The surface this nanobody covers on the BF3164 family lipoprotein of Bacteroides fragilis is a patch of strands and neighbouring loops, where aromatic and aliphatic side chains mix with charged ones. Every structure and outcome here is a model's prediction, untested by experiment.

Target: MNRVYAYSDSIFYGSGTFESGLIAKCNQKEILNQYLPFPHTEQAVNRDVNYLLFQGDLIMKPDKKRFAYLAYECDLLSIQKVVNDTCLESVVHLNTYTPVFENQSINEVSSVDVSADSPKGFLRGVATEKYIYALYSGQIGKNKPIANEVYVFDWEGRAVKKVILDRWGVCISVDSNDERLCLMTKETDGGEERYHYYCYQLN

Starting nanobody: EVQLQASGGGLVQAGGSLRLSCAASRSIFDFFESGWYRQAPGKQRELVASIEVDDDINYPDSVKGRFAISRDNAENTVYLQMNSLKPEDTAVYYCNTELLRPAEFWGQGTQVTVSS

In silico complex, binder last:
């Protein structure tokens, strides 16, 4: 699901399928600007395949002055700063690999097969005024959509700590004072999904 | 991109000491974890010491109390102080740093030889 944030009554920032960037500034009618260009790939790919490869989680800082972007299929992490009222300027860019994939597009139908040998990136990010908490996989293989590692960054992109949880989950939350992290786990039984929460003290 | 330079190895008699150094080409605050590993002939590489960005330190029982990992932020260097060395500590020692798994970087090895 694409994330959209209301920055003001008239300005929104979001992630989605855009022509030249992973983040767009828009109003109620149109895209005004795009930010965070697609990483380079050895194979030339179209816009839709670029999105499938580099889609991610967009997180607004509570004070609205910064955004973090966390890609699902690789270790792309970007921190954007709001400048000149409503423009974004990249202040942190981490990306050490791109997805291993085969372009499966046929005619006008865009498709991509991301290899099981391609390490998965981030599942979910949440943030407070101090920190960005990133639930991160880094694993290859079938069970890519769960993780037990939370990488913590400050808003200048500096490493703060790594939290190894005793359970694998799909989503996290953190309270506003950086004291408690909760992990949501998912269990499928007979076609029905069940969710459980496990909470951890951070201090 | 990230380069690690390990040094400080050599030949030492049992009971002696050595200090290994691992100088990084960029700030060690960029990494969540740094560590030292060793590999003796015919054996698998094993962890010797690790230090996390928040100063959480880990040693295996085989070296605990004899080895100490530390870092100097101003010098972008991670150290391994090895005391009370034994012949079974003879190995090639490697340093590494980890950004986000699997993005990790390794130095070239430095030989430590402990004579009886």
């Amino acid at each position: 699901m694409n994330r959209v944030y209301a920055y003001s009554d008239s300005i929104f920032y979001g992630s989605g399928t855009f022509e030249s960037g992973l983040i767009a500034k828009c109003n109620q009618k149109e895209i005004l600007n795009q930010y965070l260009p697609f990483p380079h790939t050895e194979q030339a790919v179209n816009r839709d395949v670029n999105y499938l490869l580099f889609q991610g989680d967009l997180i607004m800082k509570p004070d609205k002055k910064r955004f973090a972007y966390l890609a699902y299929e690789c270790d792309l992490l970007s921190i954007q700063k709001v400048v000149n009222d409503t423009c974004l300027e990249s202040v942190v860019h981490l990306n050490t690999y791109t997805p291993v994939f085969e372009n499966q597009s046929i005619n006008e139908v865009s498709s991509v097969d991301v290899s099981a040998d391609s390490p998965k990136g981030f599942l979910r990010g949440v943030a407070t005024e101090k920190y960005i908490y990133a639930l991160y996989s880094g694993q290859i293989g079938k069970n890519k959509p769960i993780a037990n590692e939370v990488y913590v960054f400050d808003w200048e992109g500096r490493a703060v700590k790594k939290v190894i949880l005793d359970r694998w989950g799909v989503c996290i939350s953190v309270d506003s004072n950086d004291e408690r992290l909760c992990l949501m786990t998912k269990e499928t039984d007979g076609g029905e999904e069940r969710y459980h929460y496990y909470c951890y003290q951070l201090n | 991109e990230v380069q690690l330079q390990a040094s400080g190895g050599g030949l030492v008699q049992a009971g002696g000491s050595l200090r290994l150094s691992c100088a990084a080409s960029r700030s060690i605050f960029d990494f969540f974890e740094s560590g030292w590993y060793r590999q003796a002939p015919g054996k698998q590489r094993e962890l010797v010491a690790s230090i996390e960005v928040d100063d959480d330190i880990n040693y295996p029982d085989s070296v605990k109390g004899r080895f100490a990992i530390s870092r100097d932020n101003a010098e972008n260097t991670v150290y391994l102080q090895m005391n009370s060395l034994k012949p079974e500590d003879t190995a090639v020692y490697y340093c590494n740093t980890e950004l986000l798994r699997p993005a990790e970087f390794w130095g070239q090895g430095t030989q430590v030889t402990v004579s009886s």

Numbering runs sequentially along each chain, without an antibody scheme. Mutations are always in the binder, and each variant is built on and compared with the best design so far.

If I introduce Phe29Ser and Asp30Tyr in CDR1, does binding go down?

Prediction: No, it goes up sharply, and both mutations stay. The old residues only grazed target Ala159. Ser29 now forms a backbone-to-backbone hydrogen bond with it and rests against target Arg158, while Tyr30 lies on target Gly157 and Arg158. The pair probably seats CDR1 more closely, though their contributions can't be separated.

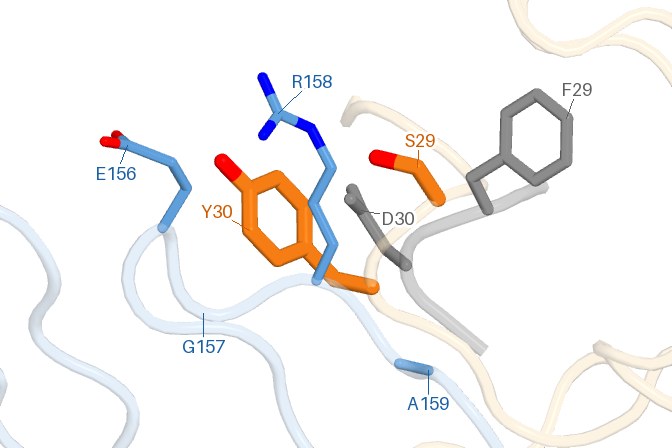
Phe29Ser and Asp30Tyr beside target Gly157, Arg158 and Ala159, with old side chains gray, new ones orange and target residues blue. Dashes in these pictures mark polar contacts in a single prediction; the text goes by what most predictions agree on, which may be fewer bonds.

If you tried Pro102Ala in CDR3, what would you anticipate for binding?

Prediction: An improvement, which is carried forward. Proline touched only target Pro119. Alanine also reaches target Tyr97 and Gly138, and its backbone hydrogen-bonds to target Tyr136, replacing a bond from binder Arg101. Losing the rigid ring may let the loop settle better.

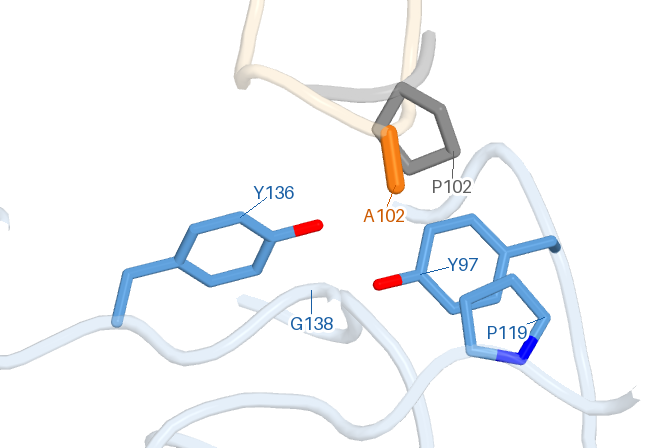
Pro102Ala with target Tyr97, Pro119, Tyr136 and Gly138.

Does Phe32Pro in CDR1 weaken or strengthen the association?

Prediction: It weakens it greatly, so Phe32 remains. The phenyl ring nestles among target Tyr151, Val152, Phe153, Ala159, Lys161 and Lys162, whereas proline reaches only Tyr151 and Ala159. It likely leaves this site underfilled and may also strain the loop.

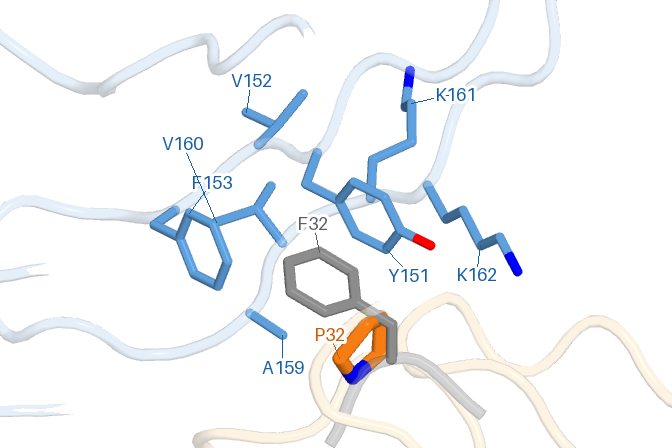
Phe32Pro with target Tyr151, Val152, Phe153, Ala159, Lys161 and Lys162.

Is binding lower or higher after Ala103Ser in CDR3?

Prediction: Neither; it is essentially the same, and alanine stays. Serine adds hydrogen bonds to target Asp75 and Thr96 but loses touch with target Tyr97, and binder Ala102 loses its bond to target Tyr136. Gains and losses may cancel.

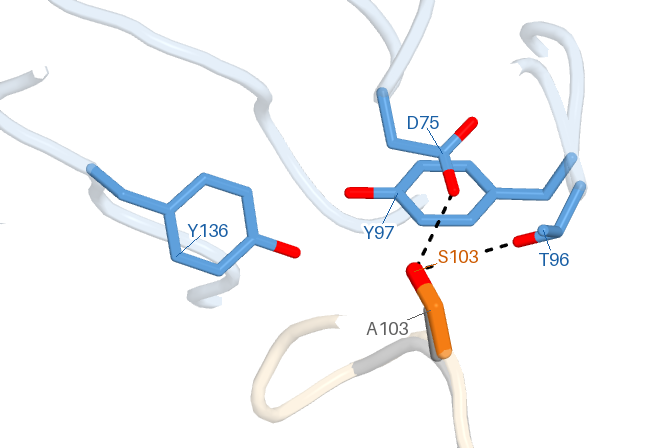
Ala103Ser with target Asp75, Thr96, Tyr97 and Tyr136.

If I combine Phe32Tyr with Val53Trp in CDR2, does binding go down?

Prediction: Yes, it drops steeply, and the pair is discarded. Val53 sat against target Ala159, Val160 and Lys161, adjoining the Phe32 site. Enlarging both residues could crowd this area, but the variant has no reliable modelled pose to confirm that.

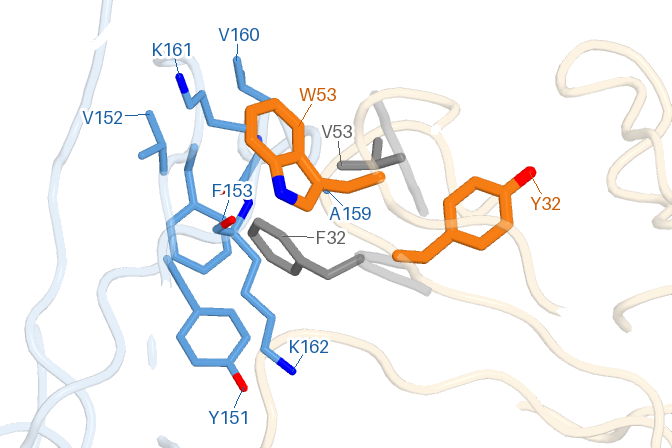
Phe32Tyr and Val53Trp laid onto the earlier design's pose, with target Tyr151, Phe153 and Ala159 to Lys162.

What would you expect from Ser29Arg and Phe32Tyr, together with Phe105Tyr in CDR3?

Prediction: A decline in binding, so none is kept. Arg29 preserves the backbone bond but brings a positive charge close to target Arg158. Tyr32 gains a hydrogen bond to the backbone of target Val152 while losing contact with target Phe153. Tyr105 touches target Thr96 as before. Charge repulsion or the altered ring fit could be responsible.

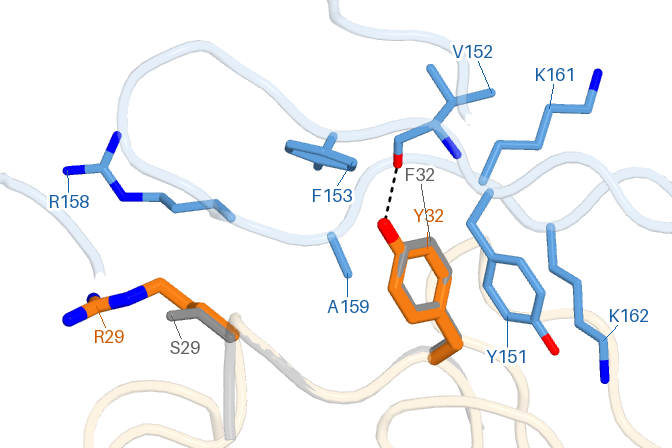
Phe32Tyr and Ser29Arg with target Tyr151, Val152, Phe153 and Arg158.

Does Arg101Lys in CDR3 weaken or strengthen the association?

Prediction: It does neither, and arginine stays for now. Lysine reproduces the salt bridge to target Glu149, the hydrogen bond to the backbone of target Ser137, and the bond from its own backbone to target Tyr151. Either long, positive side chain seems to serve.

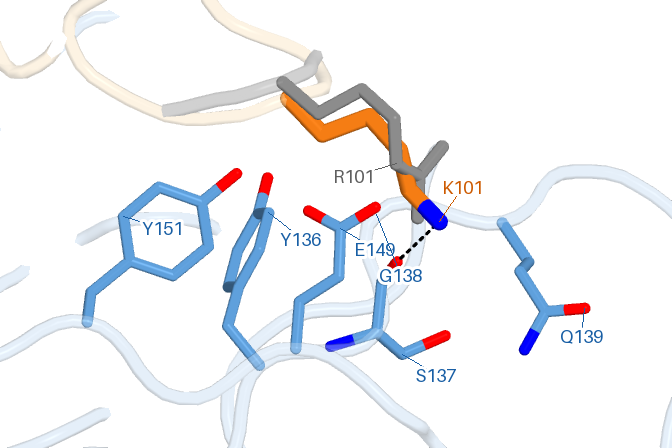
Arg101Lys with target Ser137, Gly138, Glu149 and Tyr151.

Is binding lower or higher after Ser29Val and Phe32Ser?

Prediction: Much lower, and both are dropped. The model cannot place this variant with confidence, so its contacts are unknown. A small polar serine would plausibly leave the Phe32 site empty, although valine may also disturb the fit against target Arg158 and Ala159.

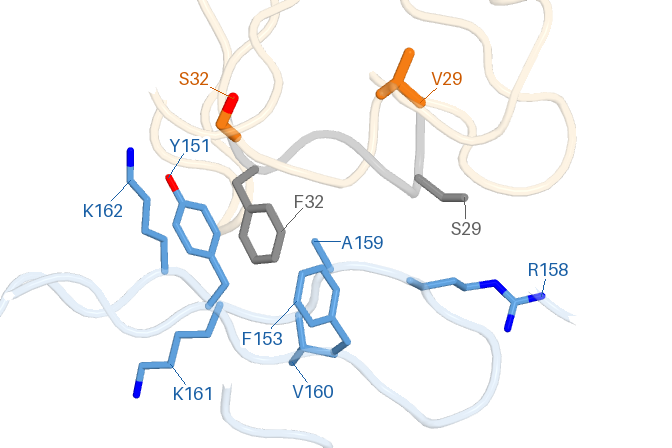
Phe32Ser and Ser29Val with target Tyr151, Phe153, Arg158 and Ala159.

If I introduce Leu99Trp, Arg101Lys and Ala103Ser in CDR3, does binding go down?

Prediction: No, it goes up, and all three are carried forward. Leu99 merely brushed target Thr96 and Tyr151, but tryptophan spreads across target Asp75, Leu77, Leu94, Thr96 and Phe153. Binder Tyr30 also gains contact with target Val92 and Leu94. Lys101 and Ser103 make the bonds seen earlier, and each was neutral alone, so the broad indole on this largely hydrophobic patch is the likeliest cause.

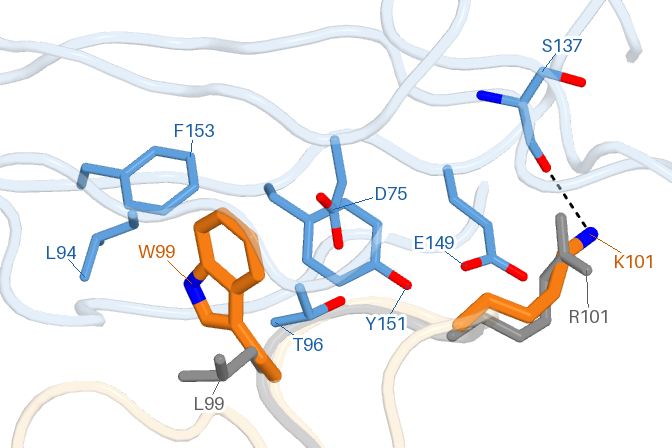
Arg101Lys and Leu99Trp with target Asp75, Leu94, Thr96, Glu149 and Phe153.

If you tried Ser29Asn, Asp54Tyr in CDR2 and Leu100Tyr in CDR3, what would you anticipate?

Prediction: A large decline in binding, so the set is rejected. Asn29 keeps serine's contacts, and Tyr54 hydrogen-bonds to the backbone of target Val160, which aspartate hardly touched. Tyr100 retains leucine's contacts with target Phe122, Tyr136 and Tyr151, adding Phe153 and a bond to the Asp75 backbone. Binder Trp99, however, loses target Asp75 and Leu77. Tyr100 may be crowding it, but the contacts don't explain so large a fall.

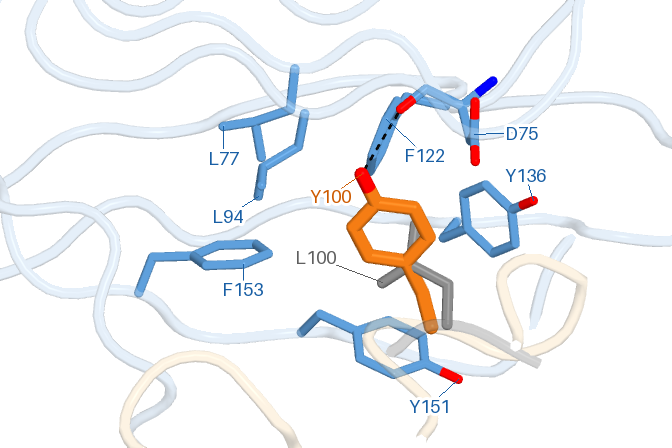
Leu100Tyr with target Asp75, Phe122, Tyr136, Tyr151 and Phe153.

Does Trp99Val weaken or strengthen the association?

Prediction: It weakens it, and tryptophan stays. Of the patch the indole covered, valine reaches only target Leu94, and binder Glu98 ends up near the like charge of target Glu149. This single mutation supports the idea that position 99 benefits from a large side chain.

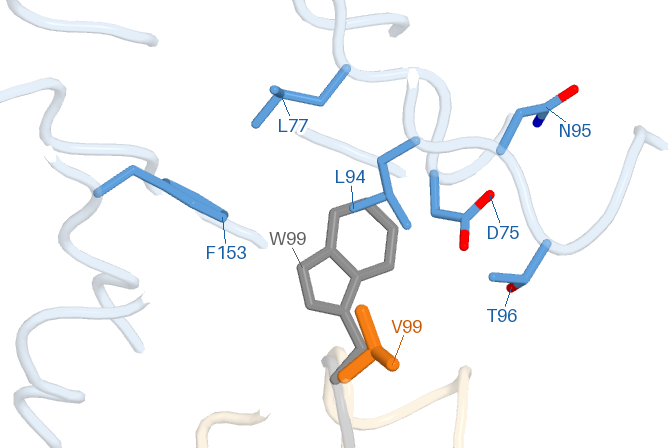
Trp99Val with target Asp75, Leu77, Leu94, Thr96 and Phe153.

Is binding lower or higher after Ser29Pro and Phe32Leu?

Prediction: Far lower, and neither is kept. Pro29, which lacks a backbone NH, loses the bond to target Ala159 and the contact with Arg158, touching target Leu94 instead. Leu32 is hydrophobic but reaches only target Tyr151 and Ala159. Either loss could loosen CDR1.

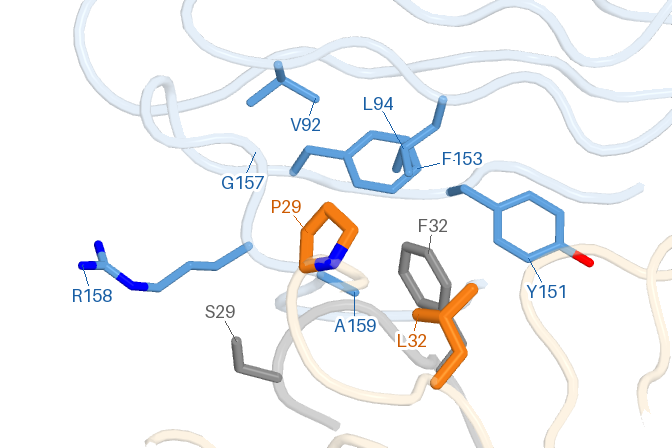
Phe32Leu and Ser29Pro with target Leu94, Tyr151, Phe153, Arg158 and Ala159.

If I introduce Phe105Gly, does binding go down?

Prediction: Yes, it drops, so Phe105 remains. The ring touched only target Thr96, and glycine makes no lasting contact. Yet the effects spread: binder Lys101 loses its bond to target Tyr151, and binder Ala102 leaves target Pro119 and Gly138. Phe105 may help hold CDR3 in shape.

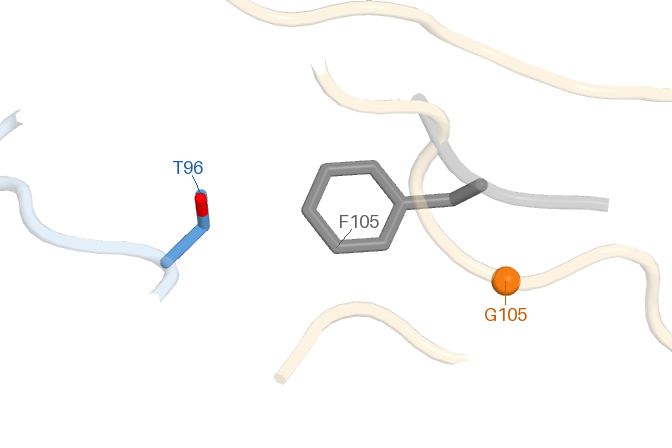
Phe105Gly with target Thr96.

What would you expect from Trp99His with Leu100Ile?

Prediction: A large decline in binding, and both are set aside. The smaller, more polar histidine keeps only target Leu94 and Phe153. Isoleucine trades target Phe122 for Asp75, and binder Lys101 loses its bond to target Ser137. Both ring size and branching may matter here.

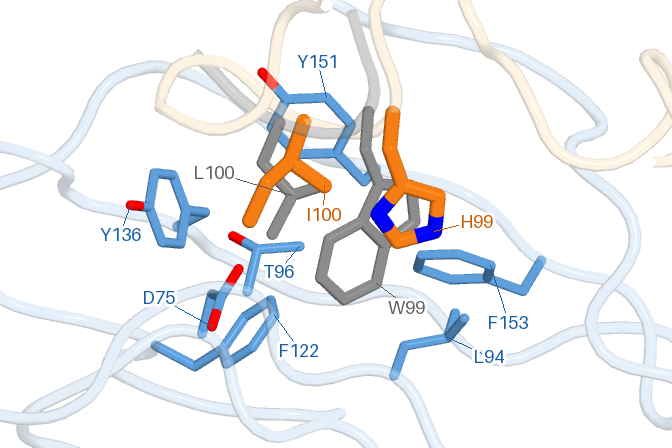
Trp99His and Leu100Ile with target Asp75, Leu94, Phe122 and Phe153.

Does Tyr30Phe with Trp99Leu weaken or strengthen the association?

Prediction: It weakens it, so neither is adopted. Phe30 keeps target Gly157 but loses Val92, Leu94 and Arg158, while Leu99 only skims the surface. The missing hydroxyl can't be singled out, since Tyr30 reached target Val92 and Leu94 only once Trp99 was present.

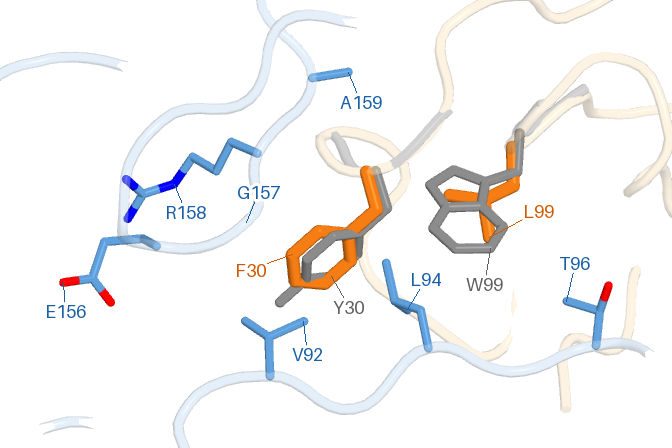
Tyr30Phe and Trp99Leu with target Val92, Leu94, Gly157 and Arg158.

Is binding lower or higher after Asp56Thr in CDR2, Trp99Leu and Ser103Ala?

Prediction: Lower, and the best design so far stands. Position 56 makes no stable target contact either way, and Ala103 gives up the hydrogen bonds to target Asp75 and Thr96. Leu99 again makes only glancing contact, and binder Tyr30 loses target Val92 and Leu94. Removing tryptophan is probably the main cost.

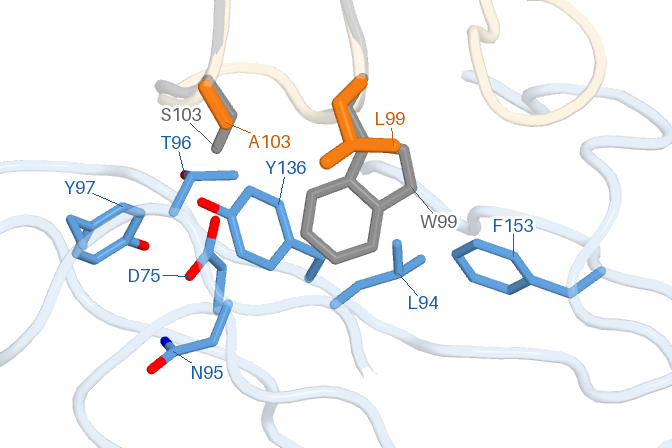
Trp99Leu and Ser103Ala with target Asp75, Leu94, Thr96 and Phe153.

The best design overall carries Phe29Ser, Asp30Tyr, Leu99Trp, Arg101Lys, Pro102Ala and Ala103Ser. It is predicted to bind far better than the starting nanobody, with a confidently modelled interface.

Final nanobody: EVQLQASGGGLVQAGGSLRLSCAASRSISYFFESGWYRQAPGKQRELVASIEVDDDINYPDSVKGRFAISRDNAENTVYLQMNSLKPEDTAVYYCNTEWLKASEFWGQGTQVTVSS

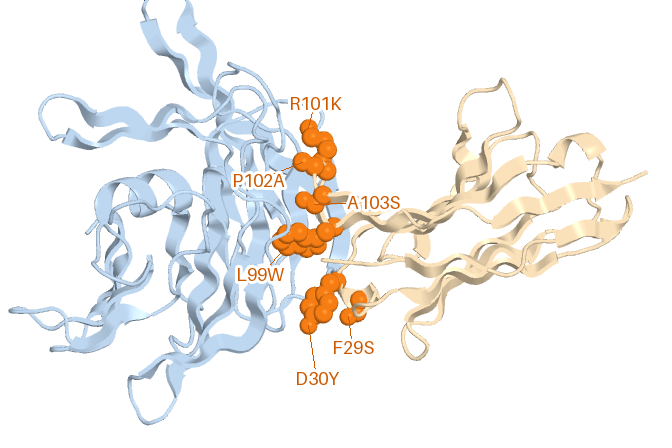
The final complex, with the target pale blue, the binder pale orange and side chains that differ from the start as orange spheres.

So what does this target want from a binder? The predictions favor two aromatic anchors: Phe32 in the site lined by target Tyr151, Phe153 and Lys162, and Trp99 across target Leu77, Leu94 and Phe153. In CDR1 they favor Ser29 paired with Tyr30 along target Gly157 to Ala159, with binder Glu33 forming a salt bridge to target Lys162. In CDR3 they favor Leu100 against target Phe122, Tyr136 and Tyr151, lysine or arginine at 101 facing target Glu149, alanine over proline at 102, and Phe105 over glycine. Position 103 accepts alanine or serine.

The predictions argue against shrinking either anchor and, less firmly because these mutations came in groups, against proline or positive charge at 29, extra bulk at 32 and 53, and replacing Leu100. Added hydrogen bonds alone do not guarantee better predicted binding on this surface.